# Nanobody mutations against a DUF5615 domain-containing protein

The target is a DUF5615 domain-containing protein from Alphaproteobacteria, and the binder is a nanobody. Residues are numbered sequentially along each chain as shown.

Target: MKFIIDSQLPPALAVRLTAMGHASWHIGELAALDAPDAAICALAAQRGCAIISKDADFLRLTMSHGVPLLWLRVGNCSNASLLDIVCGRMAVVVATFEGGERIVELR

Starting nanobody: QVQLVESGGGLVQAGGSLRLSCAASGFTVRSYVMAWYRQAPGKEREWVAAIYAGGSRTKYADSVKGRFTISRDNAKNTVYLQMNSLKPEDTAVYYCYVLMRTEYWGQGTQVTVSA

Computed backbone of the complex, before any changes:
Amino acid sequence: MKFIIDSQLPPALAVRLTAMGHASWHIGELAALDAPDAAICALAAQRGCAIISKDADFLRLTMSHGVPLLWLRVGNCSNASLLDIVCGRMAVVVATFEGGERIVELR
Amino acid sequence: QVQLVESGGGLVQAGGSLRLSCAASGFTVRSYVMAWYRQAPGKEREWVAAIYAGGSRTKYADSVKGRFTISRDNAKNTVYLQMNSLKPEDTAVYYCYVLMRTEYWGQGTQVTVSA
Repeated sequence: MKFIIDSQLPPALAVRLTAMGHASWHIGELAALDAPDAAICALAAQRGCAIISKDADFLRLTMSHGVPLLWLRVGNCSNASLLDIVCGRMAVVVATFEGGERIVELR
Repeated sequence: QVQLVESGGGLVQAGGSLRLSCAASGFTVRSYVMAWYRQAPGKEREWVAAIYAGGSRTKYADSVKGRFTISRDNAKNTVYLQMNSLKPEDTAVYYCYVLMRTEYWGQGTQVTVSA
């Protein structure tokens, strides 16, 4: 399963997910960092990607574009901890999206 | 309310077997991806196994492939982890886990594998 990583998340997440077999791109590799959220959703739909973001604004946009969303609501933590949490859940997150869920929330 | 209750942990010698159970309430285990995680002292929780919603498709971490089997009994609303050929490095607290829109965890059951 493929992912686009929102600008406020570390680029290292895309590197680590790709190494795990989930081809992933930080949005900065694909578009301007200030690209509108709707443009990011359109790009994800075109590429067959899910989006990973902390931003609740993606809830409505991903639903309207038919794009899966991994919505991160983890508290304050280091980038290393964030990567460990997301990567440690990825097998179950992917299985859940493959089962038809469109929004998955990690807290 | 969603609740997950693990049982079946204990002390076992290397090479031995244990079967963990996760009794679920507040949802139907058939309808969701169910998983097992484990956490050794001083380490982060690591994914062990998952069973897909609706069927019997399963996935395993490389460290347990061929030794552990996840299964589901929909009539009992229960998920199992059969652990064979146990090694000391399998020593951990094992957690049942479900990911609905958000994640839910059980309380954990201790598995200790002696050399």

Every structure and every binding outcome described here comes from computer prediction; none was measured in a laboratory.

## L99F

L99 sits in CDR3 of the nanobody, where its greasy side chain packs against three valines of the target: V92 and V93 on a helix and V104 on a neighbouring strand. The mutation L99F swaps it for a larger, flat aromatic ring. Does the L99F variant gain or lose affinity for the target?

It is predicted to lose affinity, and by a large margin, so the starting design remains the running best. The model finds no placement of the variant that it trusts, which means there are no new contacts to read. The likely problem is size and shape: phenylalanine is still hydrophobic, but its ring may be too bulky for the space among these valines.

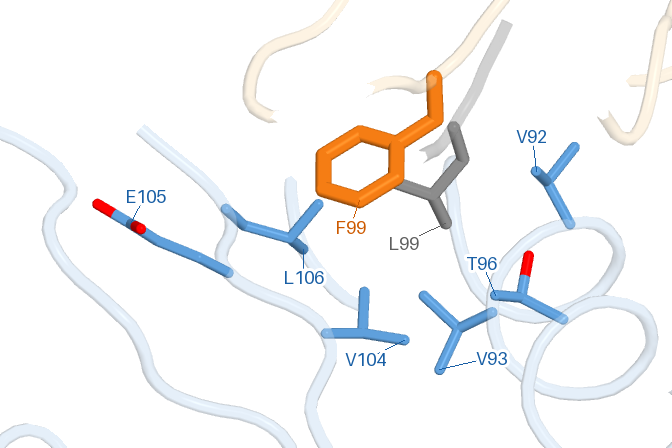
Close-up of L99F, with the old side chain in gray, the new one in orange and target residues V92, V93, T96, V104, E105 and L106 in blue. Each close-up shows one of several predicted models, with close polar atoms joined by dashes; only those that persist from model to model count as bonds in the text.

## Y52G

Y52, in CDR2, lies against A95 and E98 on the target's helix and also hydrogen-bonds to E98. Y52G removes the whole side chain. Does this mutation render the binder less effective at binding the target?

Yes, it is predicted to be less effective, and the running best stays as it was. G52 makes no lasting contact with the target. Glycine has no side chain with which to cover A95 or meet E98, so losing both interactions probably accounts for the decline.

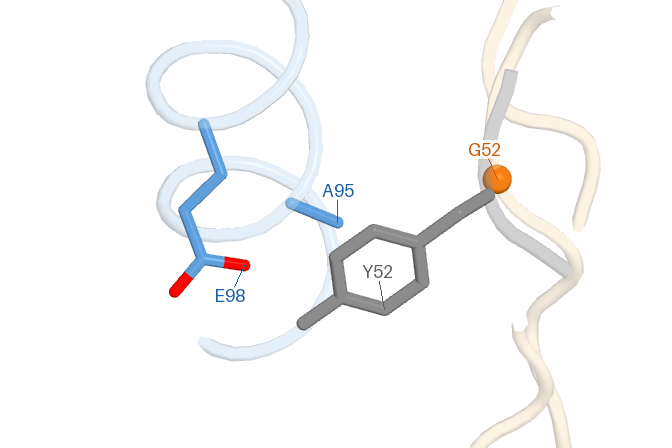
Close-up of Y52G, with target residues A95 and E98.

## Y52W

The same tyrosine, with its contacts to the target's A95 and E98, is now exchanged for tryptophan. Y52W keeps an aromatic side chain that can still form a hydrogen bond, but makes it larger. Would you expect it to destabilise the binder–target complex?

No, the predicted stability stays about the same. With nothing gained, the mutation is not carried forward. W52 still packs against A95 and still hydrogen-bonds to E98, though it no longer packs on E98. Keeping a polar link to that acid is a plausible reason why the swap costs so little.

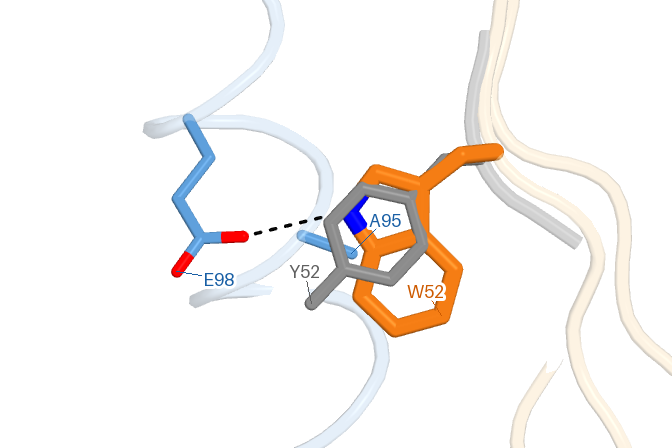
Close-up of Y52W, with target residues A95 and E98.

## V33L

V33 is in CDR1 and packs against V92, A95 and T96, all on the target's helix. V33L keeps the side chain hydrophobic and adds one carbon. If we are deciding which designs to keep, should the V33L variant bind the target worse than the running best?

Yes, much worse, according to the prediction, so V33 stays. The model gives no reliable position for the variant, and the fate of the individual contacts is unknown. As the chemical character hardly changes, the extra bulk is the likelier culprit, which would point to a tight fit here.

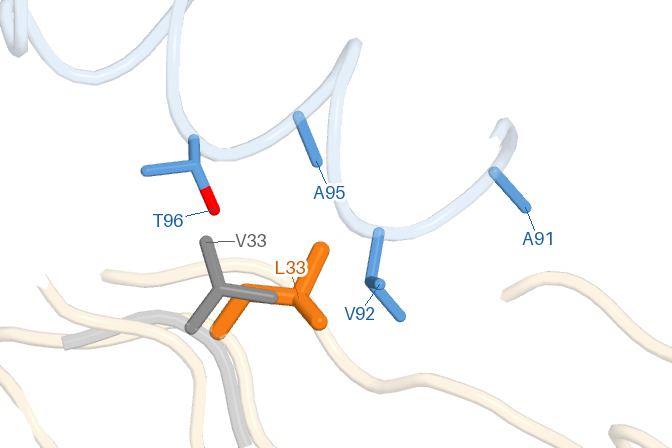
Close-up of V33L, with target residues A91, V92, A95 and T96.

## Y52R

Back in CDR2, Y52 still packs on the target's A95 and E98 and hydrogen-bonds to E98. Y52R trades the aromatic ring for a long side chain with a positive charge. Does the Y52R variant gain or lose affinity for the target?

It is predicted to gain affinity, and it becomes the new running best. R52 keeps the packing on A95 and replaces the hydrogen bond with a salt bridge to E98. Opposite charges attract, so an arginine facing this glutamate probably makes a stronger partner than the neutral tyrosine did. From here on, the nanobody carries R52.

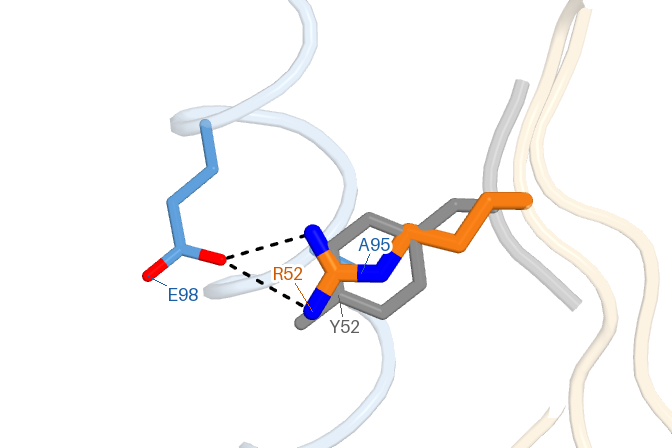
Close-up of Y52R, with target residues A95 and E98.

## A53P

A53 is the next residue along in CDR2, but it has no lasting contact with the target. A53P introduces proline, whose ring stiffens the backbone. Does it render the binder less effective at binding the target?

No, it is predicted to be about equally effective, and the running best keeps A53. P53 does not touch the target either. The contacts therefore offer no route to a gain or a loss, and the near-tie suggests that the loop tolerates the stiffer residue.

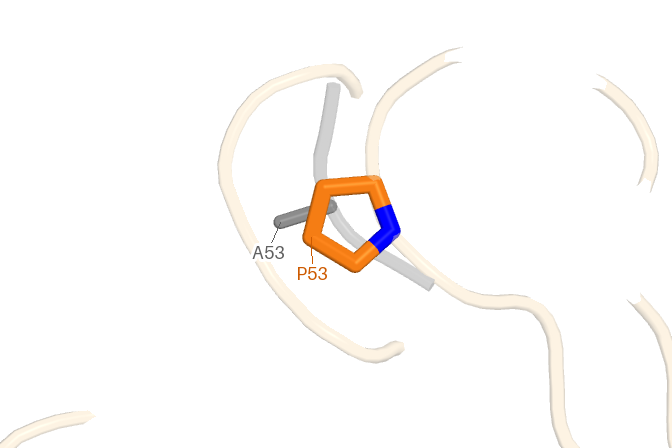
Close-up of A53P, where no target residue is close enough to be drawn.

## Y97R

Y97, in CDR3, packs against R89 and V92 on the target's helix. Y97R puts a positively charged side chain in place of the aromatic one. Would you expect this to destabilise the binder–target complex?

Yes, the complex is predicted to be strongly destabilised, and Y97 is retained. No trustworthy arrangement of the variant emerges. One likely reason is charge: the new arginine would sit close to the target's own R89, and two positive groups repel each other.

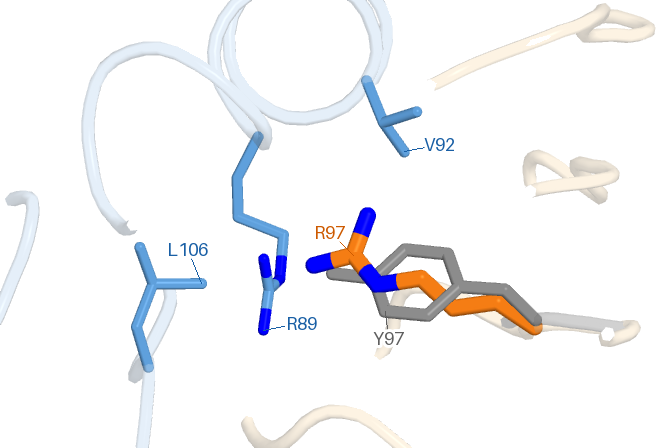
Close-up of Y97R, the variant laid onto the earlier design's pose, with target residues R89, V92 and L106.

## E103D

E103, near the end of CDR3, is a busy residue in the running best. It forms a salt bridge with the target's R89, packs on L106 and hydrogen-bonds to the backbone of R107. E103D keeps the negative charge but shortens the side chain by one carbon. Should this variant bind the target worse than the running best?

Yes, it is predicted to bind far worse, so E103 stays. The model cannot say with confidence where the variant sits. Since the charge is unchanged, the shorter reach of aspartate is the natural suspect: it may not serve all three of these target residues at once.

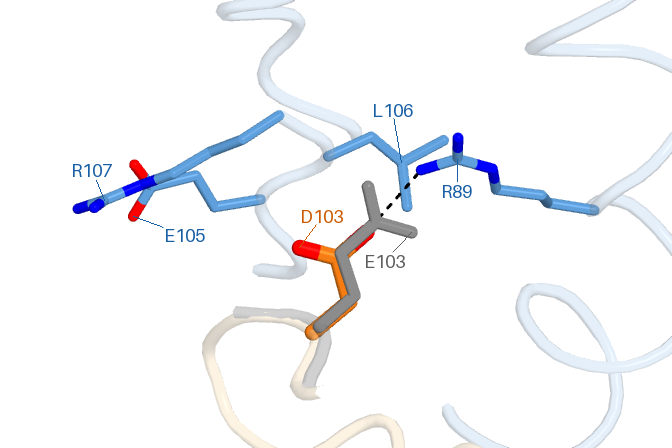
Close-up of E103D, with target residues R89, E105, L106 and R107.

## V33F

V33 in CDR1 comes up again. In the running best it packs on the target's V92 and A95. V33F brings in a much larger aromatic side chain. Does the V33F variant gain or lose affinity for the target?

It is predicted to lose a great deal of affinity, and valine keeps its place. Again, no dependable complex is modelled. Phenylalanine is hydrophobic, as leucine was in the earlier round, and both fare badly, which fits the idea that this spot has little room for anything larger than valine.

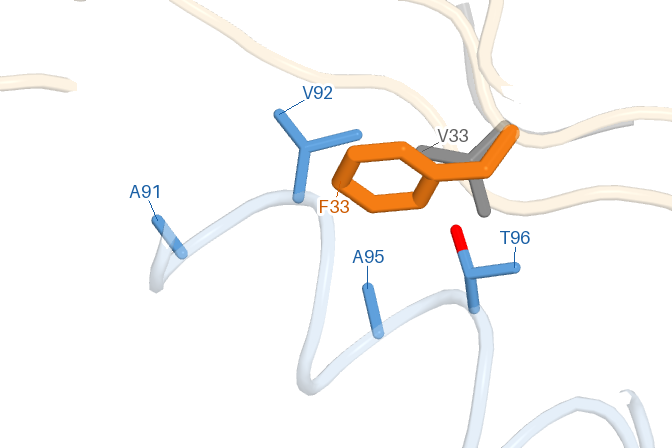
Close-up of V33F, the variant laid onto the earlier design's pose, with target residues A91, V92, A95 and T96.

## T102V/E103D

Two neighbours in CDR3 change together. T102 packs on the target's E105 and hydrogen-bonds to its backbone, while E103 holds R89, L106 and the backbone of R107 as before. T102V removes the hydroxyl group, and E103D shortens the acid. Does the T102V/E103D pair render the binder less effective at binding the target?

Yes, it is predicted to be far less effective, and neither mutation is kept. This time the contacts can be read. V102 packs on E105 and R107 but has lost its hydrogen bond. D103 keeps the salt bridge to R89 and the packing on L106 but not the hydrogen bond to R107, and the binder's Y97 no longer packs on R89. Fewer polar links may explain the drop, though this round cannot divide the blame between the two mutations. E103D alone also did very badly.

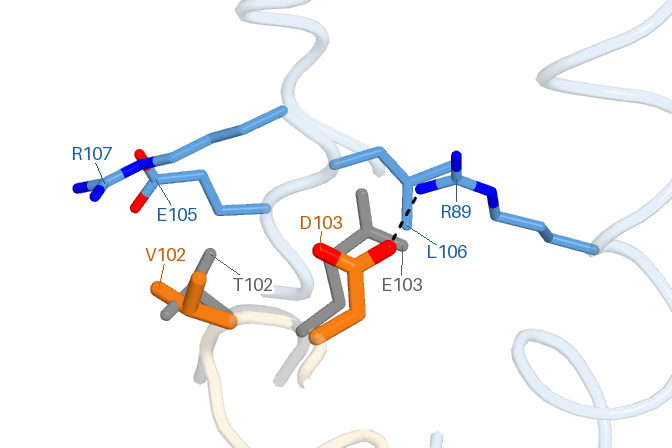
Close-up of T102V/E103D, with target residues R89, E105, L106 and R107.

## L99M

In the running best, L99 packs on the target's V92, V93, T96 and V104. L99M substitutes a longer, more flexible side chain that is still hydrophobic. Would you expect it to destabilise the binder–target complex?

Yes, the complex is predicted to be less stable, and L99 remains. M99 still packs on V92, T96 and V104 but gives up V93. Elsewhere, the binder's V33 gains packing on T96, while E103 loses both its packing on L106 and its hydrogen bond to the backbone of R107. Methionine's different shape probably fills this pocket less well and may disturb its surroundings.

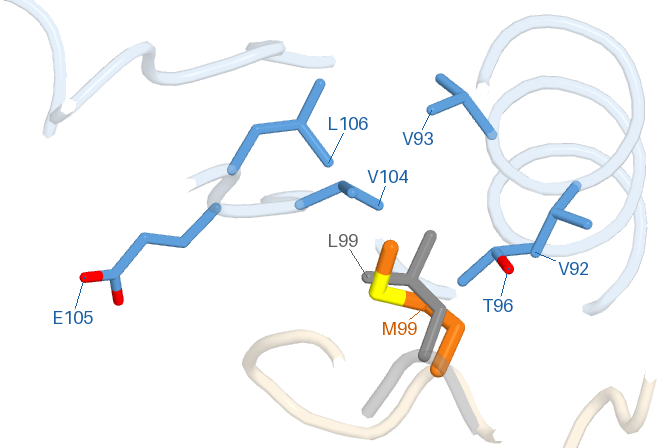
Close-up of L99M, with target residues V92, V93, T96, V104, E105 and L106.

## A35V

A35, at the end of CDR1, only grazes the target's V92. A35V makes this small side chain somewhat bulkier while keeping it hydrophobic. Should the A35V variant bind the target worse than the running best?

Yes, far worse by prediction, so alanine is kept. The modelled complex is too uncertain to show what replaces the old contact. A35 had little contact to lose, so the added bulk is the more probable cause, whether it presses on the target or on the nanobody itself.

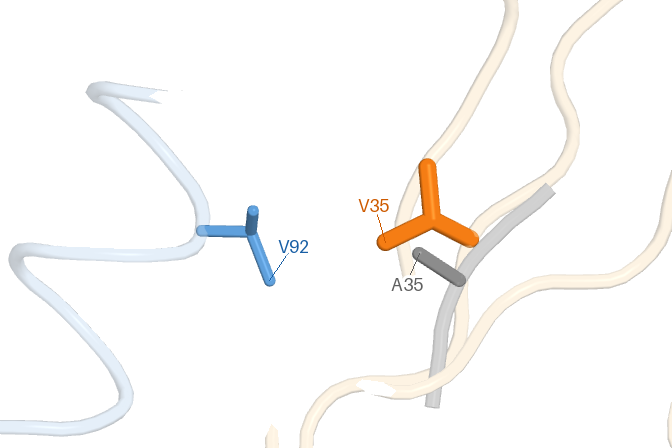
Close-up of A35V, with target residue V92.

## L99K

L99 still rests among the target's V92, V93, T96 and V104. L99K replaces it with a long side chain ending in a positive charge. Does the L99K variant gain or lose affinity for the target?

It is predicted to lose affinity heavily, and the running best is unchanged. The model offers no complex worth trusting. The surroundings are mostly hydrophobic, and burying a charge among valines is costly, which is the likely objection to lysine.

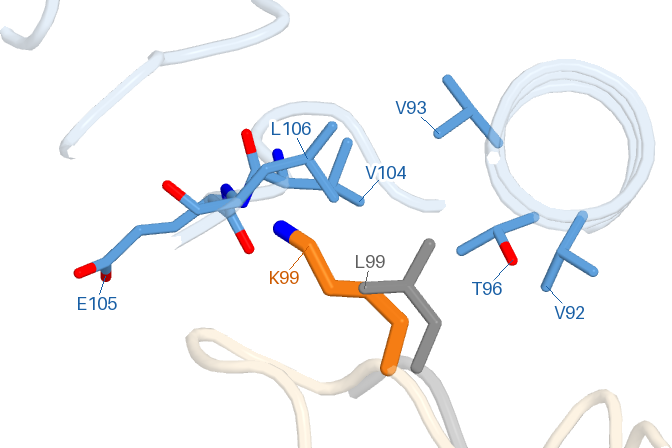
Close-up of L99K, the variant laid onto the earlier design's pose, with target residues V92, V93, T96, V104, E105 and L106.

## Y97K

Y97 in CDR3 packs on the target's R89 and V92. Y97K, like the earlier arginine swap, replaces the aromatic ring with a positively charged chain. Does it render the binder less effective at binding the target?

Yes, it is predicted to be much less effective, and tyrosine stays. The model again fails to commit to a position. Lysine and arginine give the same result, consistent with a positive charge being unwelcome beside R89. Both also remove the aromatic ring, so the two effects cannot be separated.

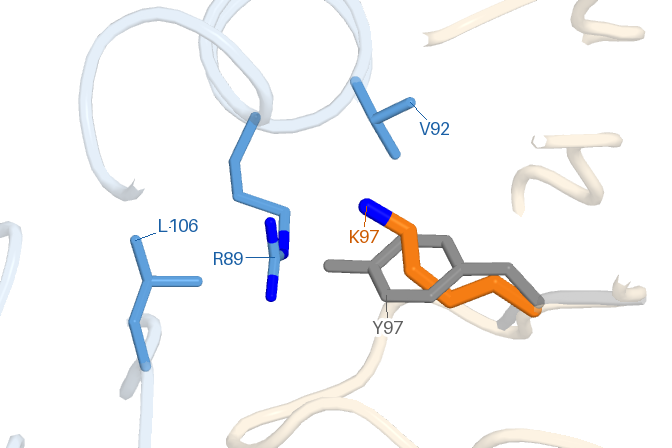
Close-up of Y97K, the variant laid onto the earlier design's pose, with target residues R89, V92 and L106.

## T102Y

T102 packs on the target's E105 and hydrogen-bonds to its backbone. T102Y puts a large aromatic side chain in its place. Would you expect this to destabilise the binder–target complex?

No, stability is predicted to stay about the same, and T102 is kept. Y102 packs on E105 and R107 but loses the hydrogen bond, and the binder's E103 loses its own hydrogen bond to the backbone of R107. In return, the binder's R101 gains a salt bridge with E105. These gains and losses may roughly cancel.

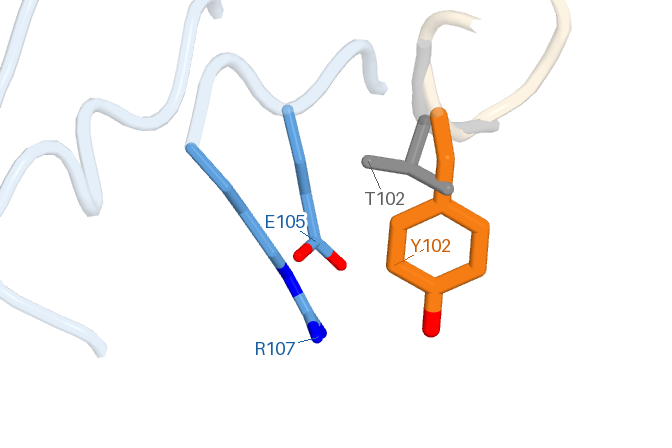
Close-up of T102Y, with target residues E105 and R107.

## R52F

The arginine now at position 52 packs on the target's A95 and forms a salt bridge with E98. R52F returns an aromatic ring to this position, but one without charge or hydroxyl. Should the R52F variant bind the target worse than the running best?

Yes, worse by prediction, so R52 stays. F52 still packs on A95, and the binder's V33 gains packing on T96, but nothing at position 52 now engages E98. Losing that charged partnership is the probable cost.

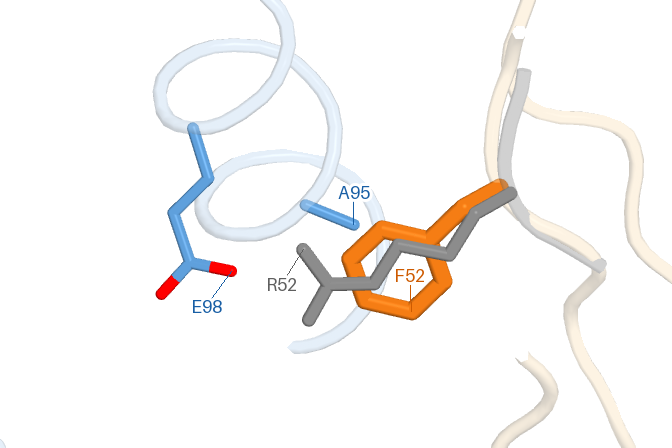
Close-up of R52F, with target residues A95 and E98.

## A50L

A50 is at the start of CDR2 and makes no steady contact with the target. A50L extends this small side chain into a larger hydrophobic one. Does the A50L variant gain or lose affinity for the target?

It is predicted to gain affinity, by a large margin, and it becomes the running best. L50 packs on A91, V92 and A95, three hydrophobic residues on the target's helix. The new side chain probably fills space that alanine left open, burying greasy surface on both sides. L50 is carried forward alongside R52.

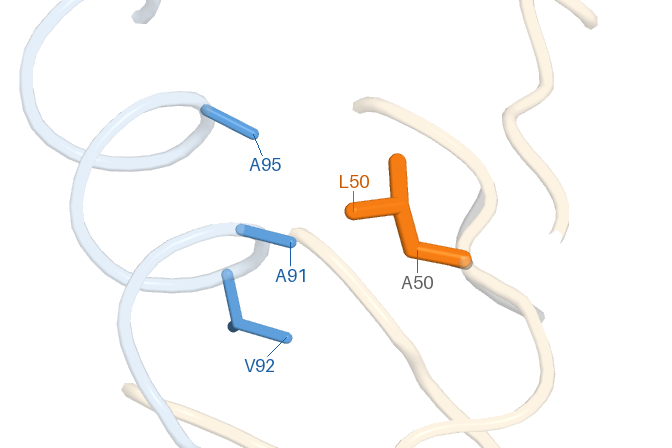
Close-up of A50L, with target residues A91, V92 and A95.

## S31D/R52P

This round pairs mutations in two loops. S31, in CDR1, has no steady contact with the target, while R52 packs on A95 and bridges to E98. S31D adds a negative charge, and R52P replaces the long charged chain with a compact ring. Does the S31D/R52P pair render the binder less effective at binding the target?

Yes, it is predicted to be less effective, and both mutations are dropped. Neither D31 nor P52 has a steady contact with the target. The missing link to E98 is a reasonable explanation, in line with the other rounds at position 52, but a contribution from S31D cannot be excluded.

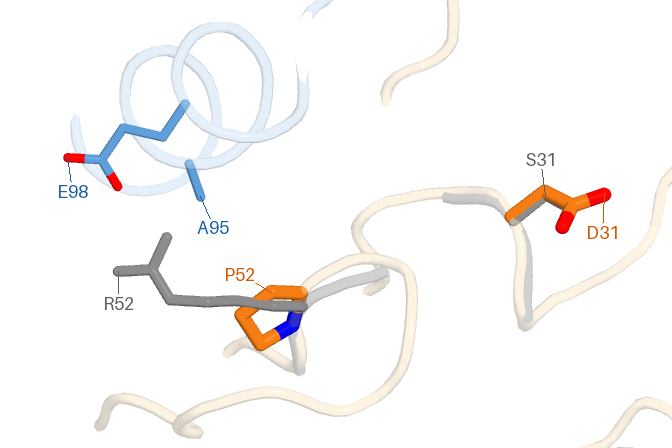
Close-up of S31D/R52P, with target residues A95 and E98.

## L99I/M100K

Two adjacent CDR3 residues change. L99 packs on the target's V92, V93, T96 and V104, while M100 makes only slight contact with V104. L99I keeps the size and hydrophobic character but moves the branch point closer to the backbone. M100K adds a positive charge. Would you expect the L99I/M100K pair to destabilise the binder–target complex?

No, the complex is predicted to be more stable, and the pair joins the running best. I99 packs on the same four target residues, and K100 has no steady contact. The binder also loses V33's packing on V92 and Y37's packing on R89, so the contacts do not explain the gain. Nor can it be assigned to either mutation alone.

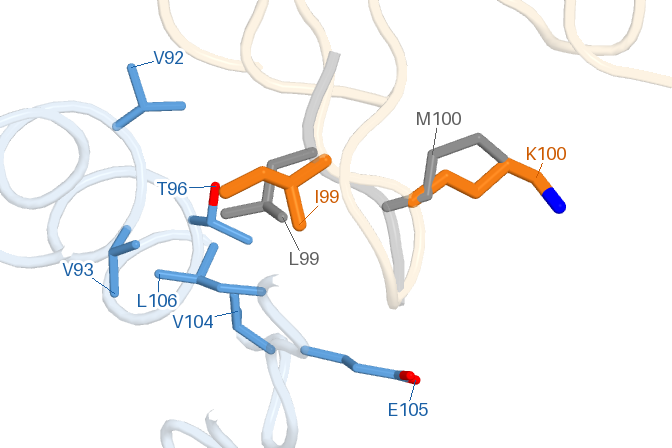
Close-up of L99I/M100K, with target residues V92, V93, T96, V104, E105 and L106.

## The final design

The overall best is the last running best, which combines A50L, Y52R, L99I and M100K. It is predicted to bind far better than the starting nanobody.

Final nanobody: QVQLVESGGGLVQAGGSLRLSCAASGFTVRSYVMAWYRQAPGKEREWVALIRAGGSRTKYADSVKGRFTISRDNAKNTVYLQMNSLKPEDTAVYYCYVIKRTEYWGQGTQVTVSA

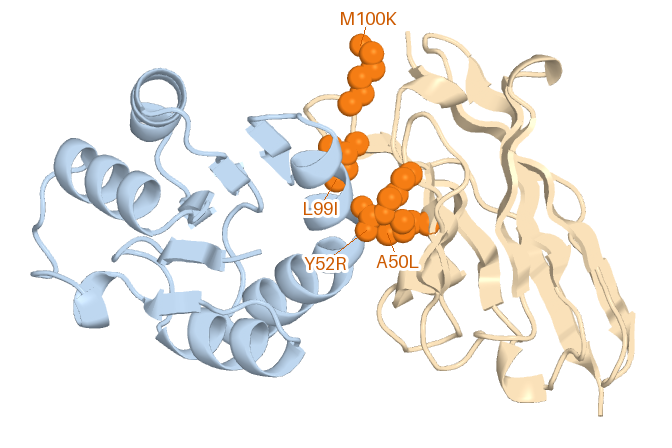
The whole final complex, with the target in pale blue, the binder in pale orange and the side chains that differ from the start as orange spheres.

## What this target wants from a binder

The predictions favor a nanobody that covers the hydrophobic face of the target's helix around A91, V92 and A95, and answers the charges at its edges. Position 50 does best with a hydrophobic side chain large enough to reach that face, as leucine does. Positions 33 and 35 call for restraint: valine and alanine are favored there, and every larger hydrophobic residue tried is predicted to do great harm.

Position 52 should offer the target's E98 a partner. Arginine is favored, tyrosine and tryptophan are serviceable, and side chains that cannot engage this acid do worse.

In CDR3, position 99 needs a compact, branched hydrophobic residue to sit among V92, V93, T96 and V104. Leucine works, and isoleucine is at least compatible, though it was tested only together with M100K. Phenylalanine, methionine and lysine are all disfavored. At position 97, tyrosine is favored, and a positive charge near the target's R89 is best avoided. Position 103 wants the full length of glutamate, because aspartate fares very badly even when it keeps its salt bridge to R89. Position 102 is more forgiving, since threonine and tyrosine come out about level.

Y37, W47, R101 and W105 also touch the target in the final model, but no round changes them, so their importance remains an open question.